# Fitting a nanobody to ribosomal protein bL17

How can one binder cover a hydrophobic patch while accommodating both positive and negative charges beside it? That is the problem posed by this site on large ribosomal subunit protein bL17 from Lawsonia intracellularis. Nothing here has been tested at the bench: structures and binding outcomes alike are computed.

Target sequence: MRHKNSGKKLNRTPSHRKALFRNMANELIKHGKICTTETKAKELRRIVEPLITLALRNDLHSRRLAFQSMGDHQLVKHLFNNVAPAFVNVPGGYTRITRLALRRKGDCAPMAMIEFTCQKIDEKSI

Starting nanobody (VHH): QVQLQESGGGLVQAGGSLRLSCAASGNPSELRQMGWYRQAPGKEREFVAAIFTSGRTSYADSVKGRFTISRDNAKNTVYLQMNSLKPEDTAVYYCASYFGRYWGQGTQVTVSS

Modelled complex:
């Protein structure tokens, strides 16, 4: 906790934030899940779900755009060839955020898991 | 930590049928999404079908209406029923789980004219 600090946003410089979310997106795509704060998980969803939509187009322009975002050729191939096709004919909701009981030390930030799923609509019925 | 073992591949004549099985073990949360992929000689691996614990399925356009994916909850086993097989279905078929995080070793399917 920081009192009397500069009033600056923590981890909010544009370069650091962009690199943070690129790294988190790559980890999510690589492993199918990651744990982070609930706030970061919600923002990560906004980055990753469009990447899956882009990969479902599966053309050269889409691969170029994905590489600009991800920066890793092997992970772009994984996204396009292995991850996105599992969502063919899925109407949306490619990720799920599950709040965890644990809280991060220091600031007590709520923690969550974000992972791939296909059950956005079916979850309403449960 | 997930283990996947395919079986049921073989040689079959065009128009025939074959049923592939994938026995899975490991962390149940990483078995919620399972699917089949295939790789023909000289081609990249391509998606065939996926199934989720909800029972939802999805299929590649090239196999819709001919292939059916299903699962047995008690056995943690996923099946691919392949009907009306064509020579272009010849490939190594791979079982995968958790959106391609885990892969089996593959089973050969050969469809002769």
């Amino acid at each position: 906790m920081r009192h009397k600090n500069s009033g600056k946003k923590l981890n909010r410089t544009p370069s650091h934030r962009k690199a943070l979310f690129r790294n988190m997106a790559n980890e999510l795509i690589k492993h199918g899940k990651i744990c982070t704060t609930e706030t970061k998980a919600k923002e990560l969803r906004r980055i990753v779900e469009p990447l899956i939509t882009l990969a479902l187009r599966n053309d050269l322009h889409s691969r170029r755009l994905a590489f600009q975002s991800m920066g890793d050729h092997q992970l772009v191939k994984h996204l396009f060839n292995n991850v996105a096709p599992a969502f063919v004919n899925v109407p949306g909701g490619y990720t799920r955020i599950t709040r965890l009981a644990l809280r991060r030390k220091g600031d007590c930030a709520p923690m969550a898991m974000i992972e791939f799923t296909c059950q956005k609509i079916d979850e309403k019925s449960i | 930590q997930v283990q996947l073992q395919e079986s049921g591949g073989g040689l079959v004549q065009a128009g025939g049928s074959l049923r592939l099985s994938c026995a899975a073990s490991g962390n149940p949360s990483e078995l919620r999404q399972m699917g089949w992929y295939r790789q023909a000689p000289g081609k990249e691996r391509e998606f065939v079908a996926a199934i989720f614990t909800s029972g939802r399925t999805s299929y590649a356009d090239s196999v819709k209406g001919r292939f059916t994916i299903s699962r047995d909850n008690a056995k943690n086993t996923v099946y691919l029923q392949m009907n009306s097989l064509k020579p272009e279905d010849t490939a190594v078929y791979y079982c995968a789980s958790y959106f391609g995080r885990y892969w089996g070793q593959g089973t050969q399917v050969t469809v002769s004219s």

Numbering is sequential along each chain and follows no antibody scheme. The nanobody initially sets Phe99 against target Val83, Ala86, Phe87 and Phe116, while its Glu30 and Arg32 form salt bridges with target Lys33 and Glu115, respectively. Every mutation is in the binder, and each round is compared with the baseline, the leading design at that point.

## Round 1: Arg56Phe/Ser58Tyr

Q: In CDR2, Arg56 grazes target Val90, Cys118 and Asp122, and Ser58 grazes target Pro85, Ala86 and Val88. Does Arg56Phe/Ser58Tyr weaken or strengthen binding?

A: It weakens predicted binding greatly. The variant cannot be placed reliably. Two new rings may crowd the interface, though neither is tested alone here.

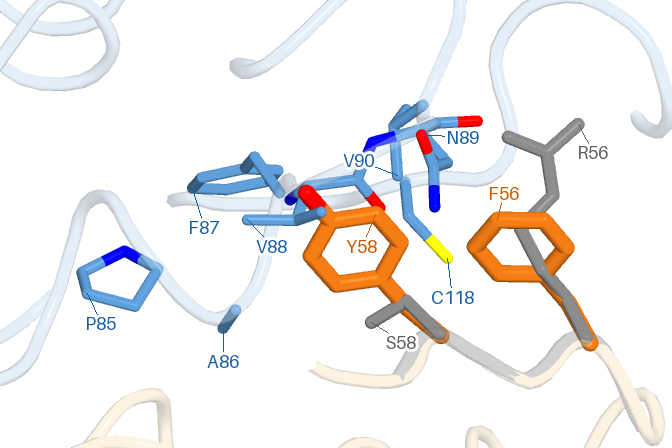
Arg56Phe/Ser58Tyr overlaid on the baseline pose near target Pro85, Ala86, Val90 and Cys118, with old side chains gray, new ones orange and target residues blue. These views use one predicted model apiece and draw its polar contacts as dashes; a bond that most other predictions lack is treated as absent in the text.

## Round 2: Phe52Leu

Q: Phe52 in CDR2 rests against target Cys118. Would the Phe52Leu variant bind more weakly or more strongly?

A: Probably neither; the predictions are roughly equal, so the baseline stays. Leucine keeps Cys118 and reaches target Ile121 and Asp122, suggesting that a nonpolar side chain can serve here without a ring.

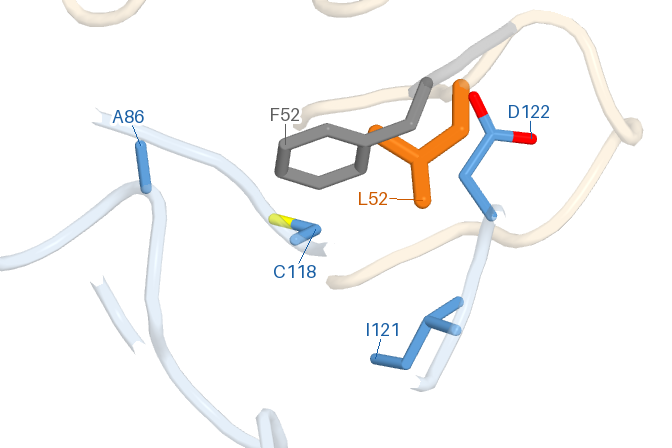
Phe52Leu with target Ala86, Cys118, Ile121 and Asp122.

## Round 3: Glu30Asp/Thr53Ser

Q: Glu30 in CDR1 pairs with target Lys33, while Thr53 in CDR2 has no lasting contact. Is Glu30Asp/Thr53Ser worth synthesizing for tighter binding?

A: Likely yes; predicted binding improves, and this becomes the baseline. Asp30 keeps the salt bridge, and Ser53 makes no lasting contact either. Binder Arg32 and Phe99 gain target Cys118, and Arg56 hydrogen-bonds to the backbone of target Asn89. The smaller side chains may let the loops settle, but the credit cannot be divided.

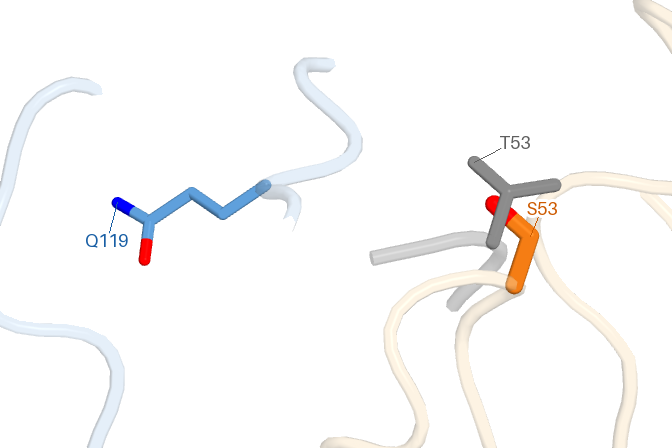
Thr53Ser near target Gln119.

## Round 4: Arg32Tyr

Q: Arg32 in CDR1 forms a salt bridge with target Glu115 and touches target Cys118. Does the nanobody bind better with Arg32Tyr?

A: No, it is predicted to bind far worse. Tyrosine meets target Thr117 and hydrogen-bonds to the backbone there and at Phe116, which apparently cannot make up for the lost charge pair.

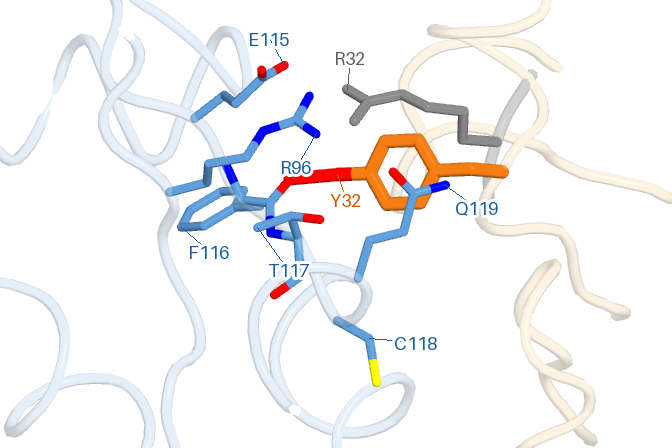
Arg32Tyr with target Arg96, Glu115, Phe116, Thr117 and Cys118.

## Round 5: Pro28Ile

Q: Pro28 in CDR1 has no consistent contact with the target. Does Pro28Ile weaken or strengthen binding?

A: It strengthens predicted binding and is carried forward. Isoleucine also stays clear of the target, and binder Arg56 loses its bond to target Asn89, so contacts do not explain the gain. Removing proline may free the loop's backbone.

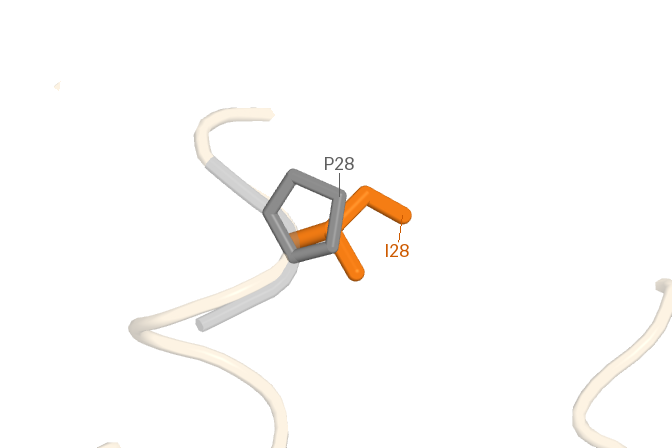
Pro28Ile, with no target residue close enough to draw.

## Round 6: Thr57Pro

Q: Thr57 in CDR2 makes no lasting target contact. Would the Thr57Pro variant bind more weakly or more strongly?

A: Much more weakly, by prediction. Proline adds no contact, and binder Arg56 even regains its bond to target Asn89. The cost may be internal, since proline restricts the backbone and lacks an amide hydrogen.

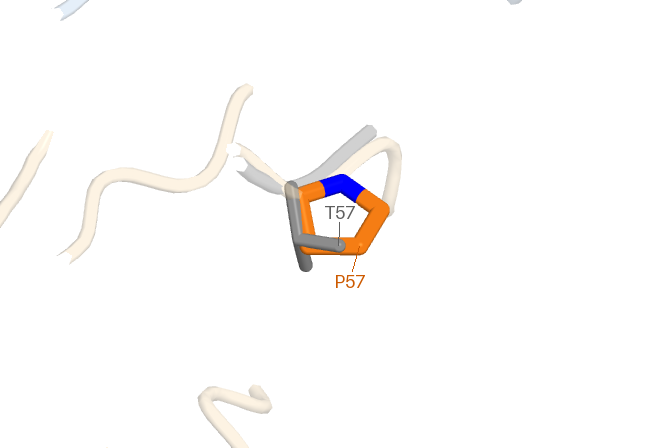
Thr57Pro, with no target residue within drawing range.

## Round 7: Arg32Lys

Q: Arg32 pairs with target Glu115, touches target Cys118 and lies near the similarly charged target Lys33. Is Arg32Lys worth synthesizing for tighter binding?

A: No, it is expected to bind worse. Lysine keeps Cys118 but misses Glu115 and sits near positive target Arg96. Binder Glu44 also loses a hydrogen bond to target Asn81. Charge alone seems insufficient without arginine's reach and broad guanidinium group.

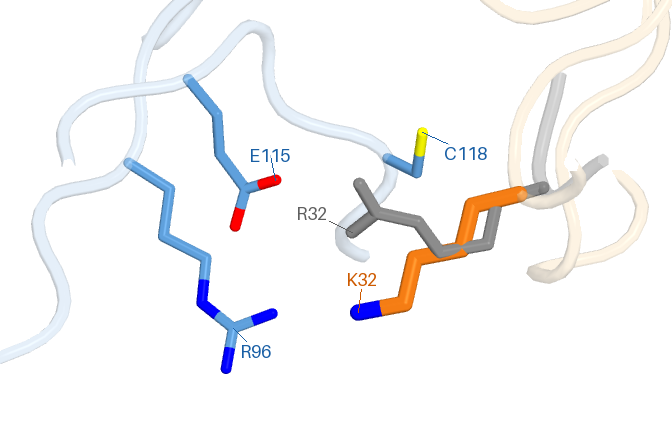
Arg32Lys with target Arg96, Glu115 and Cys118.

## Round 8: Ser58Trp

Q: Ser58 lightly brushes target Pro85, Ala86 and Val88. Does the nanobody bind better with Ser58Trp?

A: No, predicted binding is far worse, and no dependable pose emerges. Together with round 1, this suggests there is little room for a ring here.

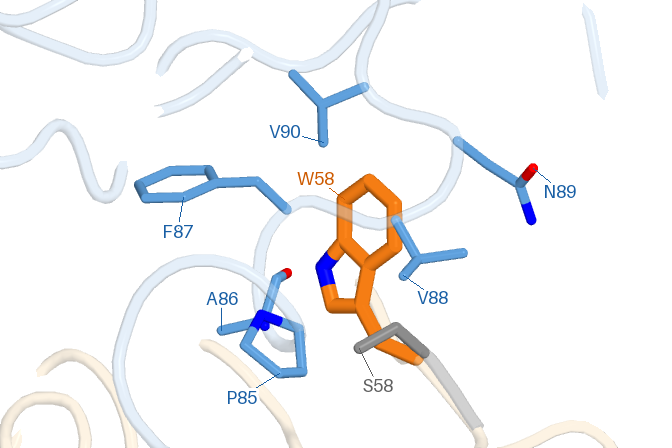
Ser58Trp overlaid on the baseline pose near target Pro85, Ala86 and Val88.

## Round 9: Ser29Asp/Phe52Lys

Q: Ser29 in CDR1 just reaches target Lys33, and Phe52 lies against target Cys118. Does Ser29Asp/Phe52Lys weaken or strengthen binding?

A: It sharply weakens predicted binding, leaving the pose uncertain. Burying a charge where phenylalanine and leucine both fit could be costly, but Asp29 may share the blame.

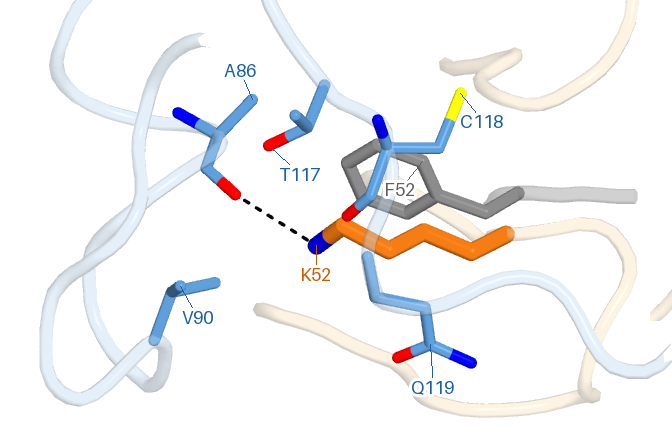
Phe52Lys with target Ala86, Val90, Thr117 and Cys118.

## Round 10: Tyr98Lys

Q: Tyr98 in CDR3 contacts target Gly32, Lys33 and Cys118 and hydrogen-bonds to the Gly32 backbone. Would the Tyr98Lys variant bind more weakly or more strongly?

A: Far more weakly, the model suggests. Lysine touches target His31 and Gly32 and bonds to the His31 backbone, but brings positive charge near Lys33. Binder Asp30 also loses its salt bridge to that residue. Repulsion and the missing ring are both plausible causes.

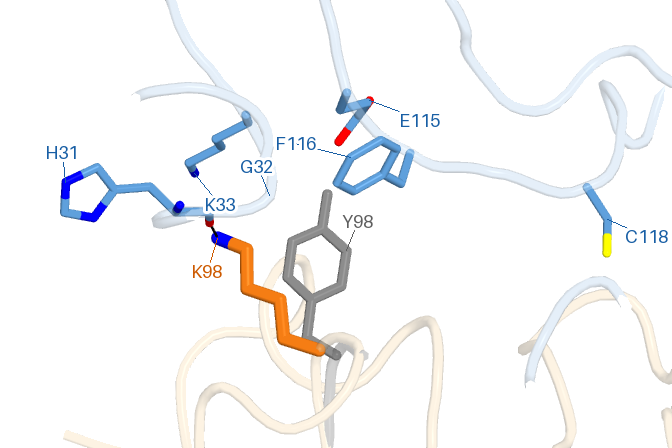
Tyr98Lys with target His31, Gly32, Lys33 and Cys118.

## Round 11: Arg32Trp

Q: Arg32 still pairs with target Glu115 and touches target Cys118, close to target Lys33. Is Arg32Trp worth synthesizing for tighter binding?

A: No, it is predicted to bind much worse. Tryptophan leans on target Gly32 and Phe116, while binder Tyr98 loses its hold on Gly32. Like tyrosine and lysine, it gives up the Glu115 salt bridge, the likely common cause.

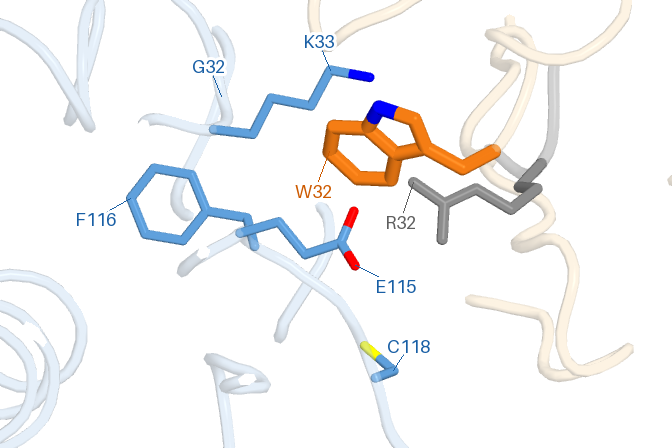
Arg32Trp with target Gly32, Lys33, Glu115 and Phe116.

## Round 12: Arg56Lys/Phe99Leu

Q: Arg56 now touches target Val90, and Phe99 in CDR3 covers the target's hydrophobic patch of Val83, Ala86, Phe87 and Phe116, plus Cys118. Does the nanobody bind better with Arg56Lys/Phe99Leu?

A: No, far worse in the prediction. The pose shifts, and Lys56 meets Cys118 while Leu99 loses it. Leucine still reaches the patch but may fill it less well than a ring, though its effect is not isolated.

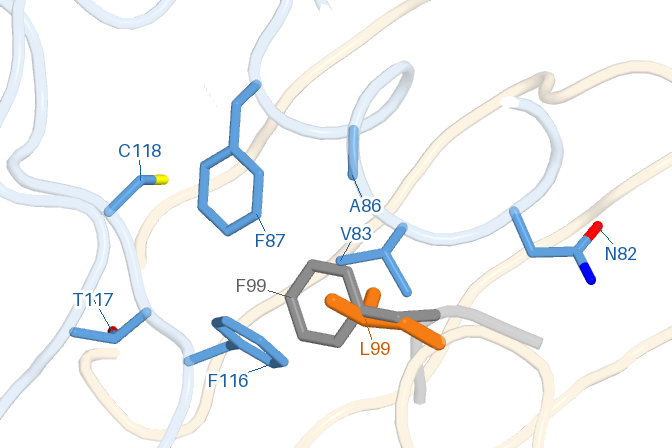
Phe99Leu with target Val83, Ala86, Phe87, Phe116 and Cys118.

## Round 13: Ala50Pro/Tyr98Arg

Q: Ala50 in CDR2 touches target Ala86, while Tyr98 lies against target Gly32, Lys33 and Cys118. Does Ala50Pro/Tyr98Arg weaken or strengthen binding?

A: It weakens predicted binding. Pro50 keeps Ala86. Arg98 bonds to the backbone of target His31 and presses its positive side chain against Lys33. This echoes the suspected repulsion in round 10, although the proline may contribute.

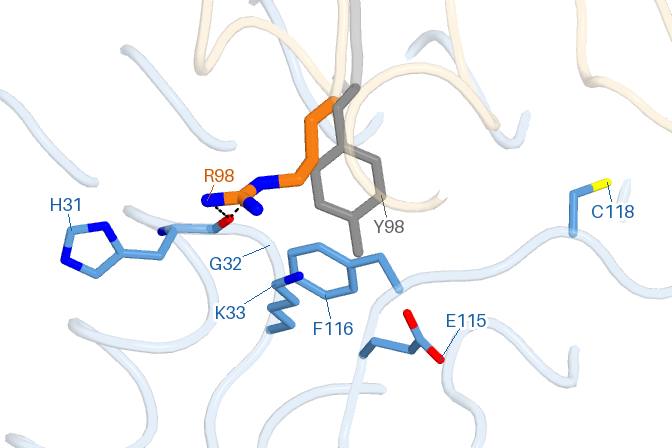
Tyr98Arg with target His31, Gly32, Lys33 and Cys118.

## Round 14: Arg56Ile/Phe99Trp

Q: Arg56 rests on target Val90, and Phe99 covers the hydrophobic patch. Would the Arg56Ile/Phe99Trp variant bind more weakly or more strongly?

A: Much more weakly, most likely; the model cannot settle on a pose. Tryptophan may be too wide for the patch, or losing Arg56 may matter.

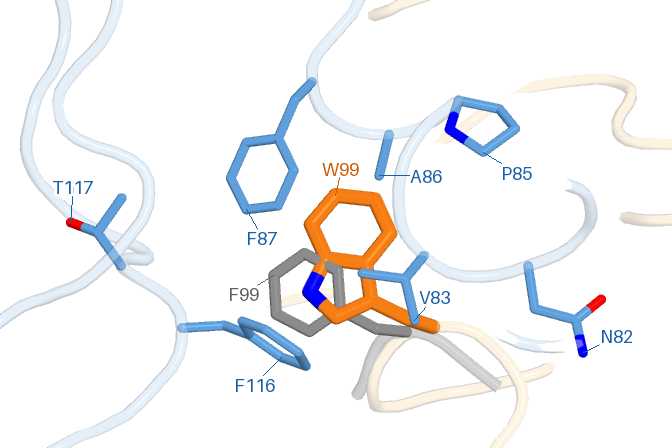
Phe99Trp overlaid on the baseline pose near target Val83, Ala86, Phe87 and Phe116.

## Round 15: Ser29Gly/Phe99Leu

Q: Ser29 grazes target Lys33, and Phe99 sits on the hydrophobic patch. Is Ser29Gly/Phe99Leu worth synthesizing for tighter binding?

A: No, predicted binding falls steeply, without a trustworthy pose. Leu99 has now fared badly alongside different mutations, which strengthens the suspicion against it. Glycine may also loosen CDR1.

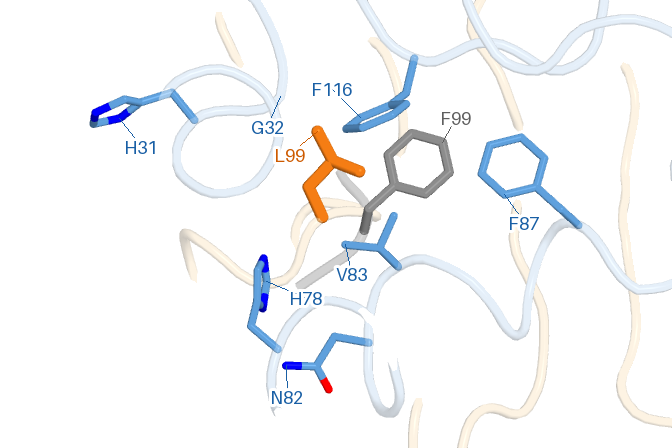
Phe99Leu with target Asn82, Val83, Phe87 and Phe116.

## Round 16: Gly100Asp/Arg101Val

Q: In CDR3, Gly100 skims target His78 and Asn82, and Arg101 lies against target His31. Does the nanobody bind better with Gly100Asp/Arg101Val?

A: No, it is predicted to bind far worse, and its placement is unclear. The loop may need glycine's flexibility, arginine's reach, or both.

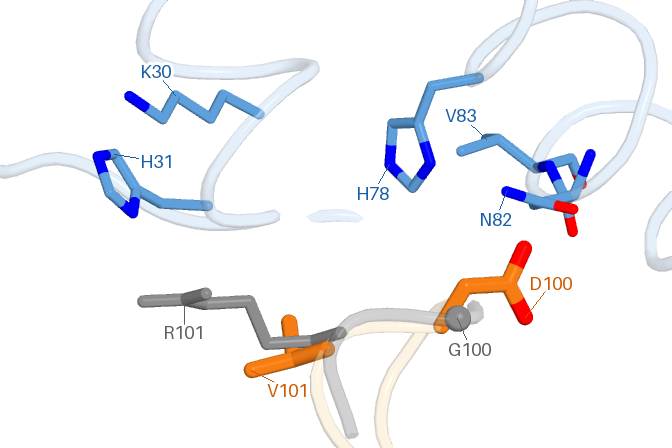
Gly100Asp/Arg101Val overlaid on the baseline pose near target His31, His78 and Asn82.

## Round 17: Ser54Gly/Phe99His

Q: Ser54 in CDR2 brushes target Ile121, and Phe99 occupies the hydrophobic patch. Does Ser54Gly/Phe99His weaken or strengthen binding?

A: It greatly weakens predicted binding, with no reliable pose. Histidine's smaller, polar ring may suit the patch poorly, though Gly54 could also be responsible.

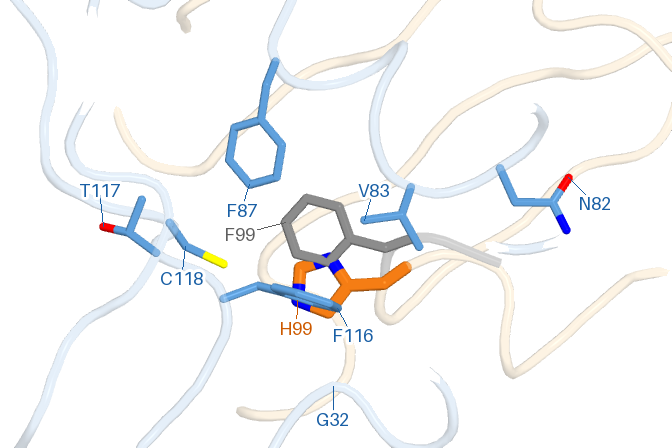
Phe99His overlaid on the baseline pose near target Val83, Phe87, Phe116 and Cys118.

## Round 18: Ala50Ile/Phe99Tyr

Q: Ala50 touches target Ala86, and Phe99 contacts target Val83, Ala86, Phe87, Phe116 and Cys118. Would the Ala50Ile/Phe99Tyr variant bind more weakly or more strongly?

A: More strongly, by prediction, and it becomes the baseline. The pose shifts, with Ile50 still on Ala86. Tyr99 gives up Cys118 but keeps the patch, adds target Asn82 and hydrogen-bonds to the Phe116 backbone. Binder Ser29 gains hydrogen bonds to target Lys33. Tyrosine plausibly adds a polar anchor while preserving the ring's fit, but isoleucine's extra bulk may also help.

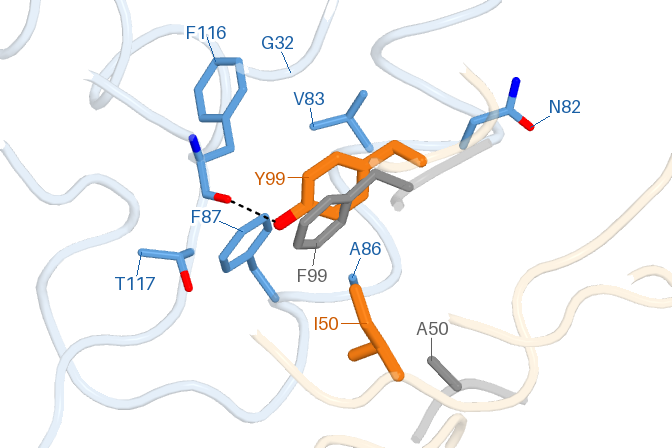
Ala50Ile/Phe99Tyr with target Asn82, Val83, Ala86, Phe87 and Phe116.

## The resulting design

The best design carries Pro28Ile/Glu30Asp/Ala50Ile/Thr53Ser/Phe99Tyr. It is predicted to bind far better than the start, with a confidently modelled interface.

Final sequence: QVQLQESGGGLVQAGGSLRLSCAASGNISDLRQMGWYRQAPGKEREFVAIIFSSGRTSYADSVKGRFTISRDNAKNTVYLQMNSLKPEDTAVYYCASYYGRYWGQGTQVTVSS

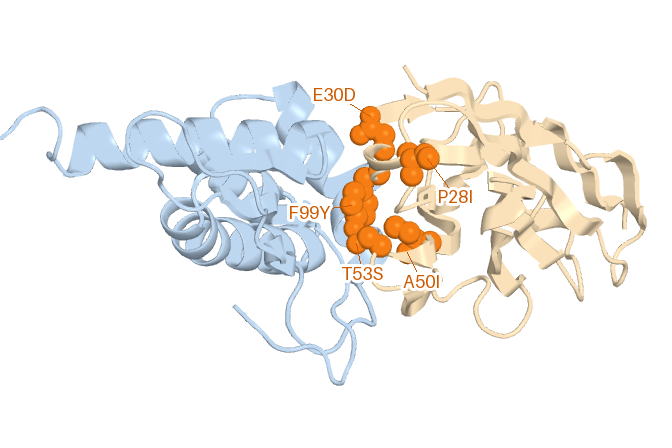
The whole final complex, with the target pale blue, the binder pale orange and side chains that differ from the start as orange spheres.

## What this target wants

The predictions favor a six-membered aromatic ring at binder position 99, over target Val83, Ala86, Phe87 and Phe116, with tyrosine also reaching the backbone. Nonpolar residues at binder positions 50 and 52 extend that surface, and framework Tyr37, Phe47 and Trp103 rest along the target helix bearing Asn82 and Pro85.

Among the charges, they favor binder Arg32 opposite target Glu115, and an acidic residue at binder position 30 and neutral Tyr98 beside target Lys33. In the final model, binder Ser53, Ser54 and Arg56 also hydrogen-bond along the target stretch from Glu115 to Gln119.

They disfavor replacing binder Arg32, placing positive charge at 98, adding a bulky ring at 58 or putting proline at 57. Lysine at 52, leucine, histidine or tryptophan at 99, and the changes at 56, 100 and 101 look unpromising, though each appears only in paired mutations. Positions away from the target deserve attention too, since Pro28Ile improves predicted binding without a contact of its own.